Biochemist: The feature that catches my eye on this site is a phenylalanine at the end of a helix, next to a loop that carries an arginine. It belongs to a tRNAHis guanylyltransferase catalytic domain-containing protein from Thermocladium, and the binder is an antibody Fv.
The target sequence is: MLTSLDKLLSIDLEQAKRRFQSKEASYKVSGERLVIRLDGVSFSVNLSDFKKPRDERVREAMEDTAIELMKRLGAIAAYVVSDEINLFLGSYVPFDGREFKLVSVSSGIASSYLSIKLGRPLYFDSRIVLLNTGEDIEYVTWRARLAAGNYLSNFTNRPFREAIELIDDMNYIDCCGSVIKREWSDSKPSEKIVRKYSAIDVISGWNTIYR
The starting Fv, heavy chain (HC) then light chain (LC), is: VH: EVQLVESGGGLIQPGGSLRLSCVVSGFTVSSYAMSWIRQAPGKGLEWVSVIYSSGSTHYADSVKGRFTISRDSSQNTLYLQMNSLRAEDTAVYYCARLRLYFSAWGQGTLVTVSS VL: DIQMTQSPSPLSASVGDRVTITCQASQDINTLLNWYQQKPGKAPKLLIHDATTLRAGVPSRFSGSGSGTDFTFTISSLQPEDIATYYCQQVYDTPITFGGGTKVEIK

Predicted complex (target, then binder):
Amino acid sequence: MLTSLDKLLSIDLEQAKRRFQSKEASYKVSGERLVIRLDGVSFSVNLSDFKKPRDERVREAMEDTAIELMKRLGAIAAYVVSDEINLFLGSYVPFDGREFKLVSVSSGIASSYLSIKLGRPLYFDSRIVLLNTGEDIEYVTWRARLAAGNYLSNFTNRPFREAIELIDDMNYIDCCGSVIKREWSDSKPSEKIVRKYSAIDVISGWNTIYR
Amino acid sequence: EVQLVESGGGLIQPGGSLRLSCVVSGFTVSSYAMSWIRQAPGKGLEWVSVIYSSGSTHYADSVKGRFTISRDSSQNTLYLQMNSLRAEDTAVYYCARLRLYFSAWGQGTLVTVSS
Amino acid sequence: DIQMTQSPSPLSASVGDRVTITCQASQDINTLLNWYQQKPGKAPKLLIHDATTLRAGVPSRFSGSGSGTDFTFTISSLQPEDIATYYCQQVYDTPITFGGGTKVEIK
Repeated sequence: MLTSLDKLLSIDLEQAKRRFQSKEASYKVSGERLVIRLDGVSFSVNLSDFKKPRDERVREAMEDTAIELMKRLGAIAAYVVSDEINLFLGSYVPFDGREFKLVSVSSGIASSYLSIKLGRPLYFDSRIVLLNTGEDIEYVTWRARLAAGNYLSNFTNRPFREAIELIDDMNYIDCCGSVIKREWSDSKPSEKIVRKYSAIDVISGWNTIYR
Repeated sequence: EVQLVESGGGLIQPGGSLRLSCVVSGFTVSSYAMSWIRQAPGKGLEWVSVIYSSGSTHYADSVKGRFTISRDSSQNTLYLQMNSLRAEDTAVYYCARLRLYFSAWGQGTLVTVSS
Repeated sequence: DIQMTQSPSPLSASVGDRVTITCQASQDINTLLNWYQQKPGKAPKLLIHDATTLRAGVPSRFSGSGSGTDFTFTISSLQPEDIATYYCQQVYDTPITFGGGTKVEIK
């Protein structure tokens, strides 16, 4: 018994820590324009009992998930569309910029939160996007254009330019998504609130999300 | 209030030509997809043509090459130029605004193609 | 082209009856199916779009269901003013196509 424990008892914890922590794969990212993009995995199958192509219960749950992510990770805004969440980080980058922790924790938060809200196992993958100054609206435009194409393909085989003419303004949130932003309240100046904007309004009217 | 008023229907011989007009009020004709739909007497509805705000056009096979859809933004009017008319083109012609449905229709104008 | 098969072609029913009209598309059109009511000498009137969505001002006795290829239009309690011809219409693809129509008459 005691001889079987010799290695456990004799190990130098500080030396072992230095040795094995140096072998951990660790990449840091930095910048004031980091985006975490989360994509739902197999949502077309796992949400097949909801209204297609878009169900307002799913959309609201995705928006609530984005708000939870913003709170827990200190993001200044989120762009939400379909099964995708894009978190915009400002000057604060959690976990000292450790890339694997940013993606694992964000995916874990989103997966657990949405699963509880919709009552079934749902999960996300995620990745880091390093934007240059001035690329944020163009990035949202790119993601919105892709999401709109996929959304409209559920309604028609028409080219995008024809298909987009057929939906009314009330469907723009479903096709193209929304931006949720943390802002100081005008009516309660010491309090931050979240405000939701149509992505089309952001794309057409804003110069940047980072204000 | 949205209104669409068709005109220009009448009696024409086979091989003849006719231009239908649809005067629109309550919205700008060039800002929406616009269609012509027809209904032969005692028969069902048949889509004829569409023009999108971009100017892109499509036609039913039965009228392709013979009919031309167009519009004039200054007069807020949709047109259907019908050439080489046949007896089977006899119908009431409606103009309508196209979204994911036809939400607004005119009263129709009758085209009769007969010798 | 997407063919729309509508049945029954004519239909006679009594006031208060439940009326059911079916529409079958030749291919999957998702929920892109609309229902119109047409009274003699009048233009068609949209009742239901996107298979199930009642247009504002349409009485609640009208309803629609279905997706894919099989669709149903229902009048829960037929009223005298419901005498009309009803058409289904797909908007999924060009050319836009209509069902053959169902004329509803009172016995």
Which residues meet, and how far can we trust the picture?

Structural biologist: The structures and the binding effects we discuss all come from models, so none of them should be taken as a laboratory result. Numbers run sequentially along each chain. The phenylalanine is target F155, and the arginine is target R158. Around them lie target acids E162, E165 and D168 and the greasy pair L166 and I167. HC loops H2 and H3 cover the acids and the greasy pair, while LC loops L1 and L3 cover F155 and its neighbors. The starting Fv is the first incumbent.

Biochemist: Start with HC L98Y in CDR-H3. L98 packs against target L166, and the mutation brings in a larger, aromatic side chain with a hydroxyl. How does the mutant do?

Structural biologist: It is predicted to impair binding severely, so the incumbent stays. The model finds no arrangement it trusts for Y98, which leaves no new contacts to read. A plausible reason is that the spot beside L166 suits a compact, nonpolar side chain better than a bulky one with a polar end.

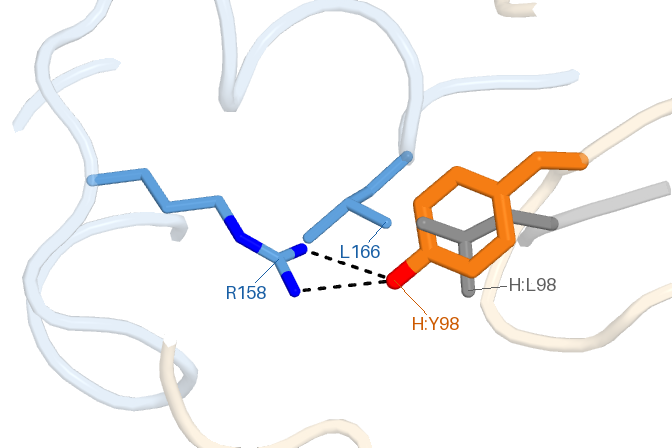
Close-up of HC L98Y near target R158 and L166, with the old side chain in gray, the new one in orange and target residues in blue. The close-ups each come from a single predicted structure, whose polar contacts are dashed; a bond that most other predictions lack is treated as absent in the text.

Biochemist: Next door is HC R99Y. The R99 side chain hydrogen-bonds to the backbone of target I167 and lies against target D168. Tyrosine gives up the positive charge for an aromatic ring.

Structural biologist: By the model, this mutant is far less likely to bind than the incumbent, which is kept. Again there is no reliable pose. Losing a positive charge beside D168 may contribute, but with no contacts to compare, that is only a guess.

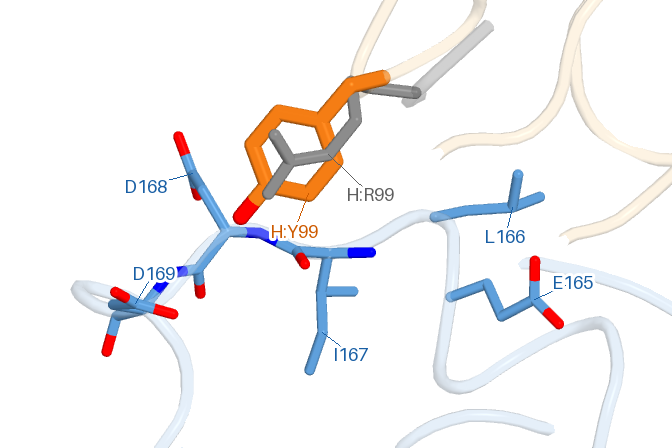
Close-up of HC R99Y laid onto the earlier design's pose, with target E165, L166, I167, D168 and D169.

Biochemist: Then HC L100I, also in CDR-H3. L100 packs on target F155, L166 and I167, and its backbone pairs with the backbone of L166. Isoleucine is just as greasy but branches closer to the backbone.

Structural biologist: The mutant is expected to be a weaker binder, by a plain margin, and the incumbent remains. I100 still packs on L166, but the contacts with F155 and I167 disappear, as does the backbone pairing. Since the two side chains are equally nonpolar, shape is the likelier cause.

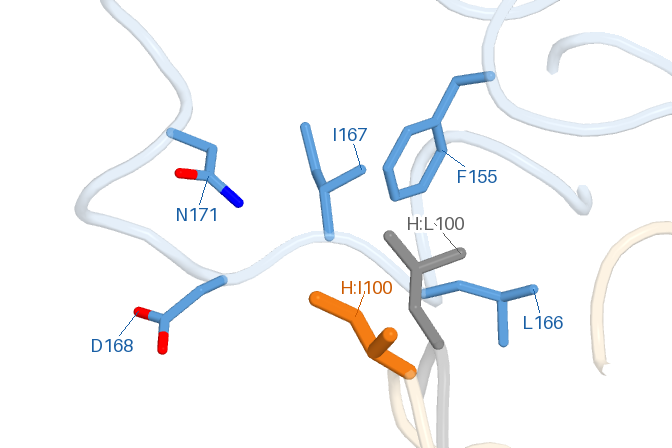
Close-up of HC L100I with target F155, L166 and I167 among the residues drawn.

Biochemist: Moving to CDR-H2, HC H58A. H58 hydrogen-bonds to target E162 and packs against it. Alanine keeps almost nothing of that side chain.

Structural biologist: Predicted affinity is much lower, so H58 stays in the incumbent. The model offers no dependable pose for the mutant. Alanine can neither hydrogen-bond through its side chain nor cover E162 as histidine does, and that probably matters here.

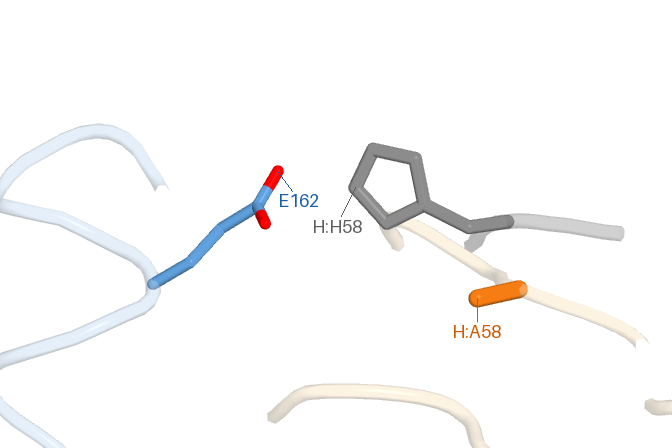
Close-up of HC H58A beside target E162.

Biochemist: Back to position 99 with HC R99L. This mutation removes the charge too, but puts in a flexible greasy chain rather than a ring.

Structural biologist: It is predicted to be about neutral, and the incumbent is kept. L99 gives up the hydrogen bond to the I167 backbone and the contact with D168, and packs on target L166 instead. Neighboring HC L100 loses its contact with I167. One reading is that greasy contact with L166 roughly pays for the lost polar ones. It also means that losing the charge cannot by itself account for the poor R99Y result.

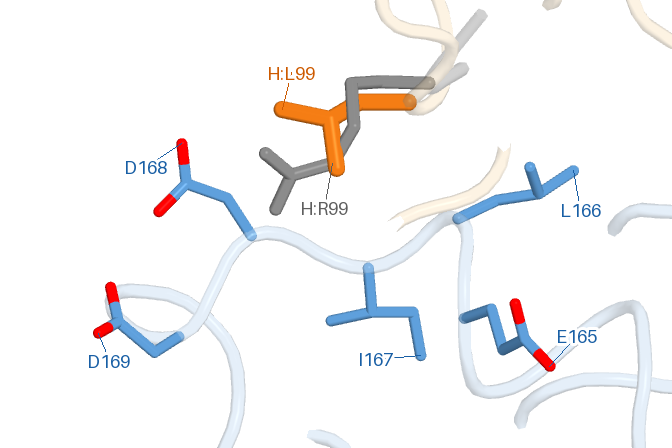
Close-up of HC R99L with target L166, I167 and D168 among the residues drawn.

Biochemist: And HC R99E, which reverses the charge at that position?

Structural biologist: This one is predicted to be strongly deleterious, and R99 remains in the incumbent. No trustworthy pose comes out. Here the inference is simpler: a negative side chain would sit close to target D168 and E165, which are also acidic, and like charges repel.

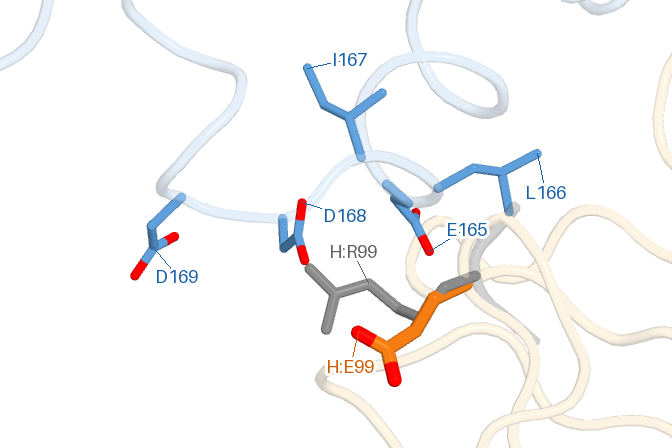
Close-up of HC R99E laid onto the earlier design's pose, with target E165, I167 and D168 among the residues drawn.

Biochemist: Now the light chain: LC Y92R in CDR-L3. Y92 packs on target F155 and T156, and its backbone hydrogen-bonds to T156. Arginine swaps an aromatic ring for a long, positively charged chain.

Structural biologist: The mutation is predicted to improve binding, and this mutant becomes the new incumbent. R92 loses the packing on F155 and T156, but its side chain hydrogen-bonds to the backbone of target N154. Its own backbone still bonds to T156 and now to R158 as well. Across the interface, HC R99 gains a salt bridge with D168 and a hydrogen bond to the E165 backbone, and HC Y101 gains one to D168. The gain may come from arginine's polar reach, though the model doesn't separate that from the heavy-chain changes.

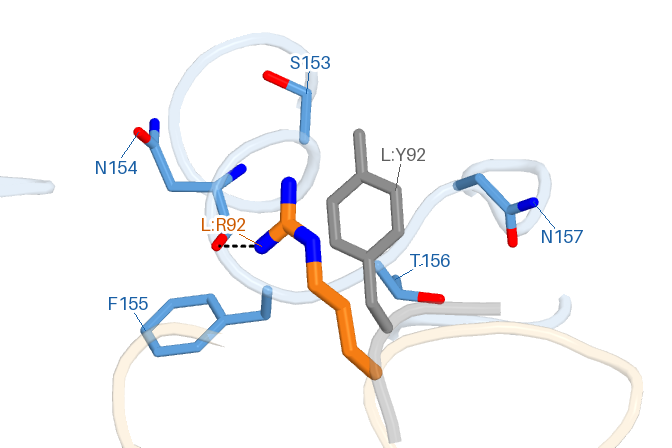
Close-up of LC Y92R with target N154, F155 and T156 among the residues drawn.

Biochemist: With LC R92 in place, take HC S53Y in CDR-H2. S53 hydrogen-bonds to target E165 through both its side chain and its backbone. Tyrosine keeps a hydroxyl but is far larger.

Structural biologist: The mutant is expected to be a weaker binder than the incumbent, which therefore holds. Y53 keeps the backbone bond and packs on E165, but its side-chain hydrogen bond is gone. HC S54 picks up a bond to E165, and LC R92 and D93 each gain one to the target backbone, at F155 and N157. Against that, HC R99 loses its salt bridge with D168 and its bond to the E165 backbone, and HC Y101 loses its bond to D168. The extra bulk probably disturbs how CDR-H3 sits.

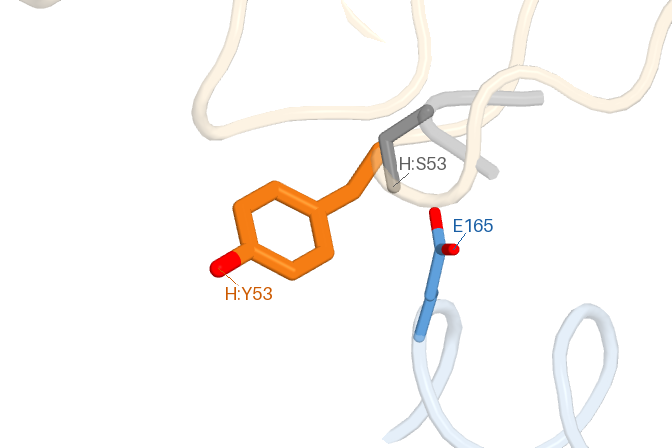
Close-up of HC S53Y beside target E165.

Biochemist: HC Y52F is about as small as a mutation gets. Y52 hydrogen-bonds to target R158 and packs on E162, E165 and L166. Phenylalanine keeps the ring and drops only the hydroxyl.

Structural biologist: Small as it is, the model expects a much weaker binder, and Y52 stays. It gives no pose worth trusting. Phenylalanine cannot make the side-chain hydrogen bond to R158, so the hydroxyl looks important.

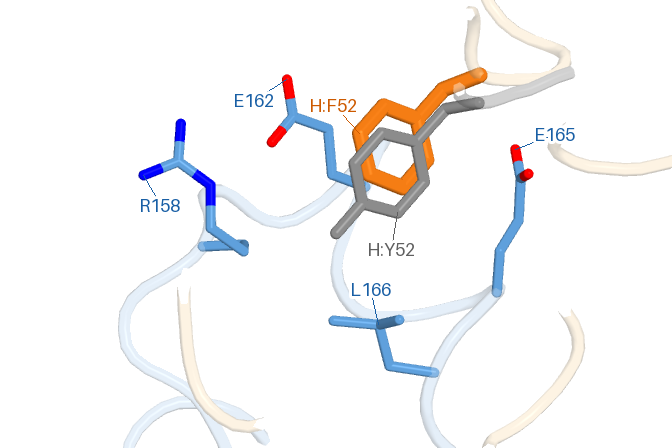
Close-up of HC Y52F with target R158, E162, E165 and L166.

Biochemist: What about HC Y52V, which removes the ring as well?

Structural biologist: Predicted affinity is again far lower, and the incumbent is unchanged. There is no confident placement here either. Valine lacks the hydroxyl and is too small to cover E162, E165 and L166 as tyrosine does, so both losses may count.

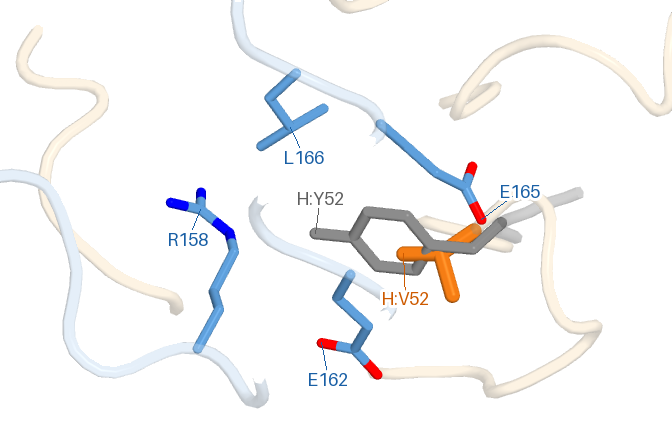
Close-up of HC Y52V laid onto the earlier design's pose, with target R158, E162, E165 and L166.

Biochemist: LC L32I, in CDR-L1, is another swap between greasy side chains of equal size. L32 packs on target F155.

Structural biologist: It is predicted to be beneficial, and the incumbent now carries LC Y92R and L32I together. The listed contact is the same, with I32 packing on F155 just as L32 did. The contacts don't explain the gain; a slightly better fit of the branched side chain is possible but unproven.

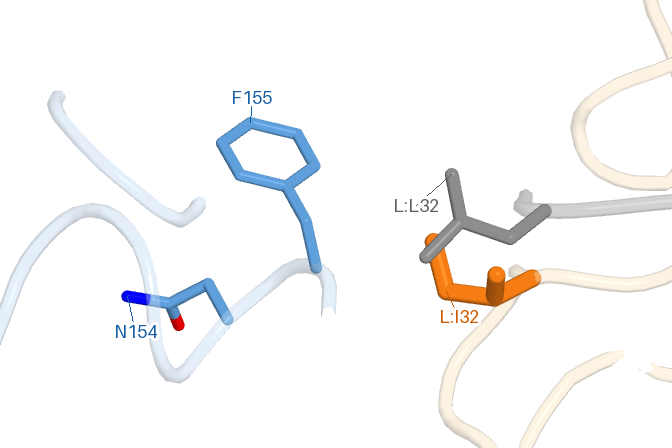
Close-up of LC L32I with target N154 and F155.

Biochemist: Then LC I32F at the same position, which would set an aromatic ring against the aromatic ring of F155.

Structural biologist: The mutant is less likely to bind, by the model, so I32 is retained. F32 still packs on F155, yet three hydrogen bonds around it vanish: LC N30 to the N154 backbone, LC R92 to the S153 backbone, and LC T94 to R158. The larger ring may push the neighboring light-chain residues out of place.

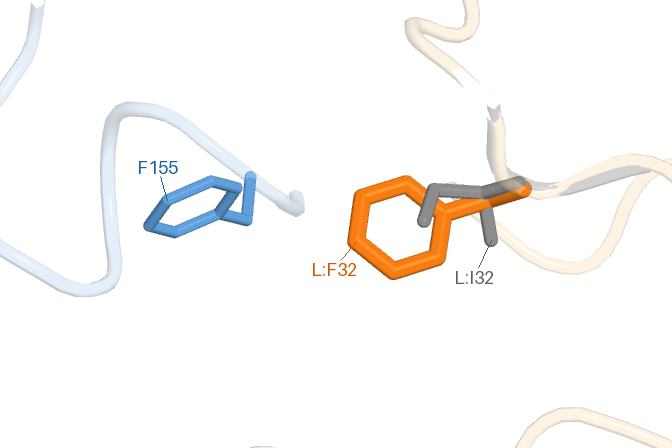
Close-up of LC I32F beside target F155, with the old binder laid onto the new pose.

Biochemist: That brings up N30 itself. LC N30T replaces a side chain that hydrogen-bonds to the backbone of target N154 with a shorter one that is still polar.

Structural biologist: The change is predicted to be roughly neutral, and the incumbent keeps N30. T30 makes only slight contact with N154 and loses the hydrogen bond, while LC R92 gains packing on F155. Those two effects may offset each other.

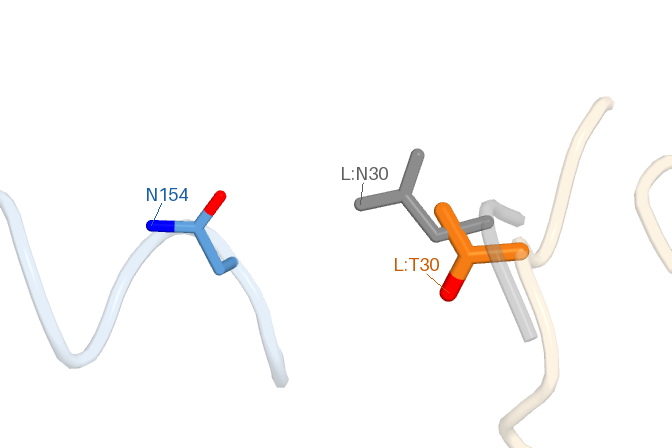
Close-up of LC N30T beside target N154.

Biochemist: LC V91K in CDR-L3 is next. V91 touches target R158 through a backbone hydrogen bond, so its side chain isn't credited with any contact. Lysine is longer and positively charged.

Structural biologist: Binding is predicted to suffer badly, and V91 stays. No pose can be relied on. Even where only the backbone makes the contact, the side chain can matter: a positive charge so near R158 is likely to be unfavorable.

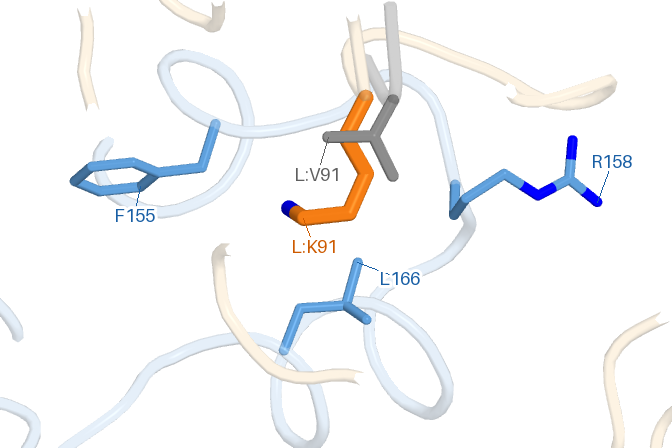
Close-up of LC V91K with target F155, R158 and L166.

Biochemist: And LC R92E? In the incumbent, the R92 side chain hydrogen-bonds to the backbone of target S153 and N154, and its own backbone bonds to T156, N157 and R158. Glutamate is shorter and negative.

Structural biologist: The model expects a far weaker binder, so R92 is kept. Once more it settles on no credible pose. Glutamate has neither arginine's length nor its positive charge, and either difference could be responsible.

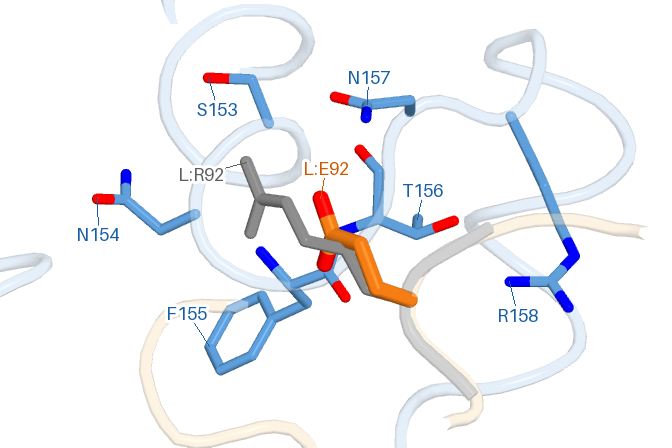
Close-up of LC R92E laid onto the earlier design's pose, with target S153, N154, T156 and R158 among the residues drawn.

Biochemist: Where does that leave the best design?

Structural biologist: It is the starting Fv plus LC Y92R and LC L32I, and it is expected to be a much stronger binder than the start. The model is only moderately confident in its interface.
The best design, heavy chain then light chain, is: VH: EVQLVESGGGLIQPGGSLRLSCVVSGFTVSSYAMSWIRQAPGKGLEWVSVIYSSGSTHYADSVKGRFTISRDSSQNTLYLQMNSLRAEDTAVYYCARLRLYFSAWGQGTLVTVSS VL: DIQMTQSPSPLSASVGDRVTITCQASQDINTILNWYQQKPGKAPKLLIHDATTLRAGVPSRFSGSGSGTDFTFTISSLQPEDIATYYCQQVRDTPITFGGGTKVEIK

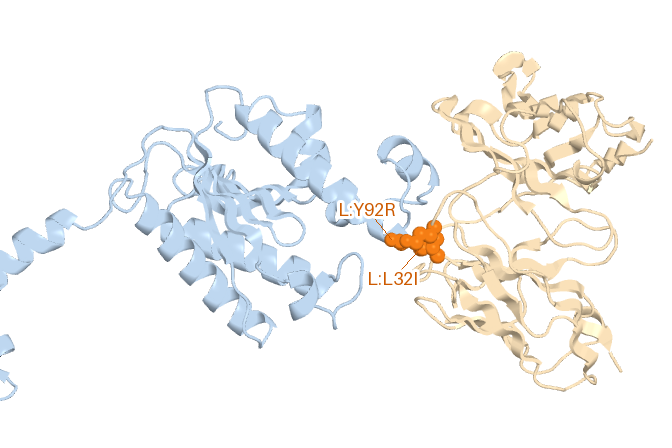
The whole complex, target in pale blue and binder in pale orange, with the side chains that differ from the start shown as orange spheres.

Biochemist: So what does this target want from a binder?

Structural biologist: In CDR-H2, the predictions favor a tyrosine at HC 52, where a ring and a hydroxyl together serve R158, E162, E165 and L166. They favor a small polar residue at HC 53 for E165, and a histidine rather than alanine at HC 58 for E162. In CDR-H3, leucine is preferred at HC 98 and 100, against L166 and its greasy neighbors. HC 99 accepts arginine or leucine about equally, but not glutamate or tyrosine. That comparison predates LC R92, which brought R99 extra contacts, so it may not hold now.

On the light chain, position 92 favors a long, positive side chain that reaches the target backbone near N154. Position 32 favors isoleucine over leucine or phenylalanine against F155, for reasons the contacts leave open. Position 30 looks forgiving, at least toward threonine.

Biochemist: And what should be avoided?

Structural biologist: Negative charge at HC 99 or LC 92, positive charge at LC 91 beside R158, and added bulk at HC 53, HC 98 or LC 32. HC S54, S56 and Y101 and LC D93 and T94 also make contacts, but none of them was varied, so their importance remains open.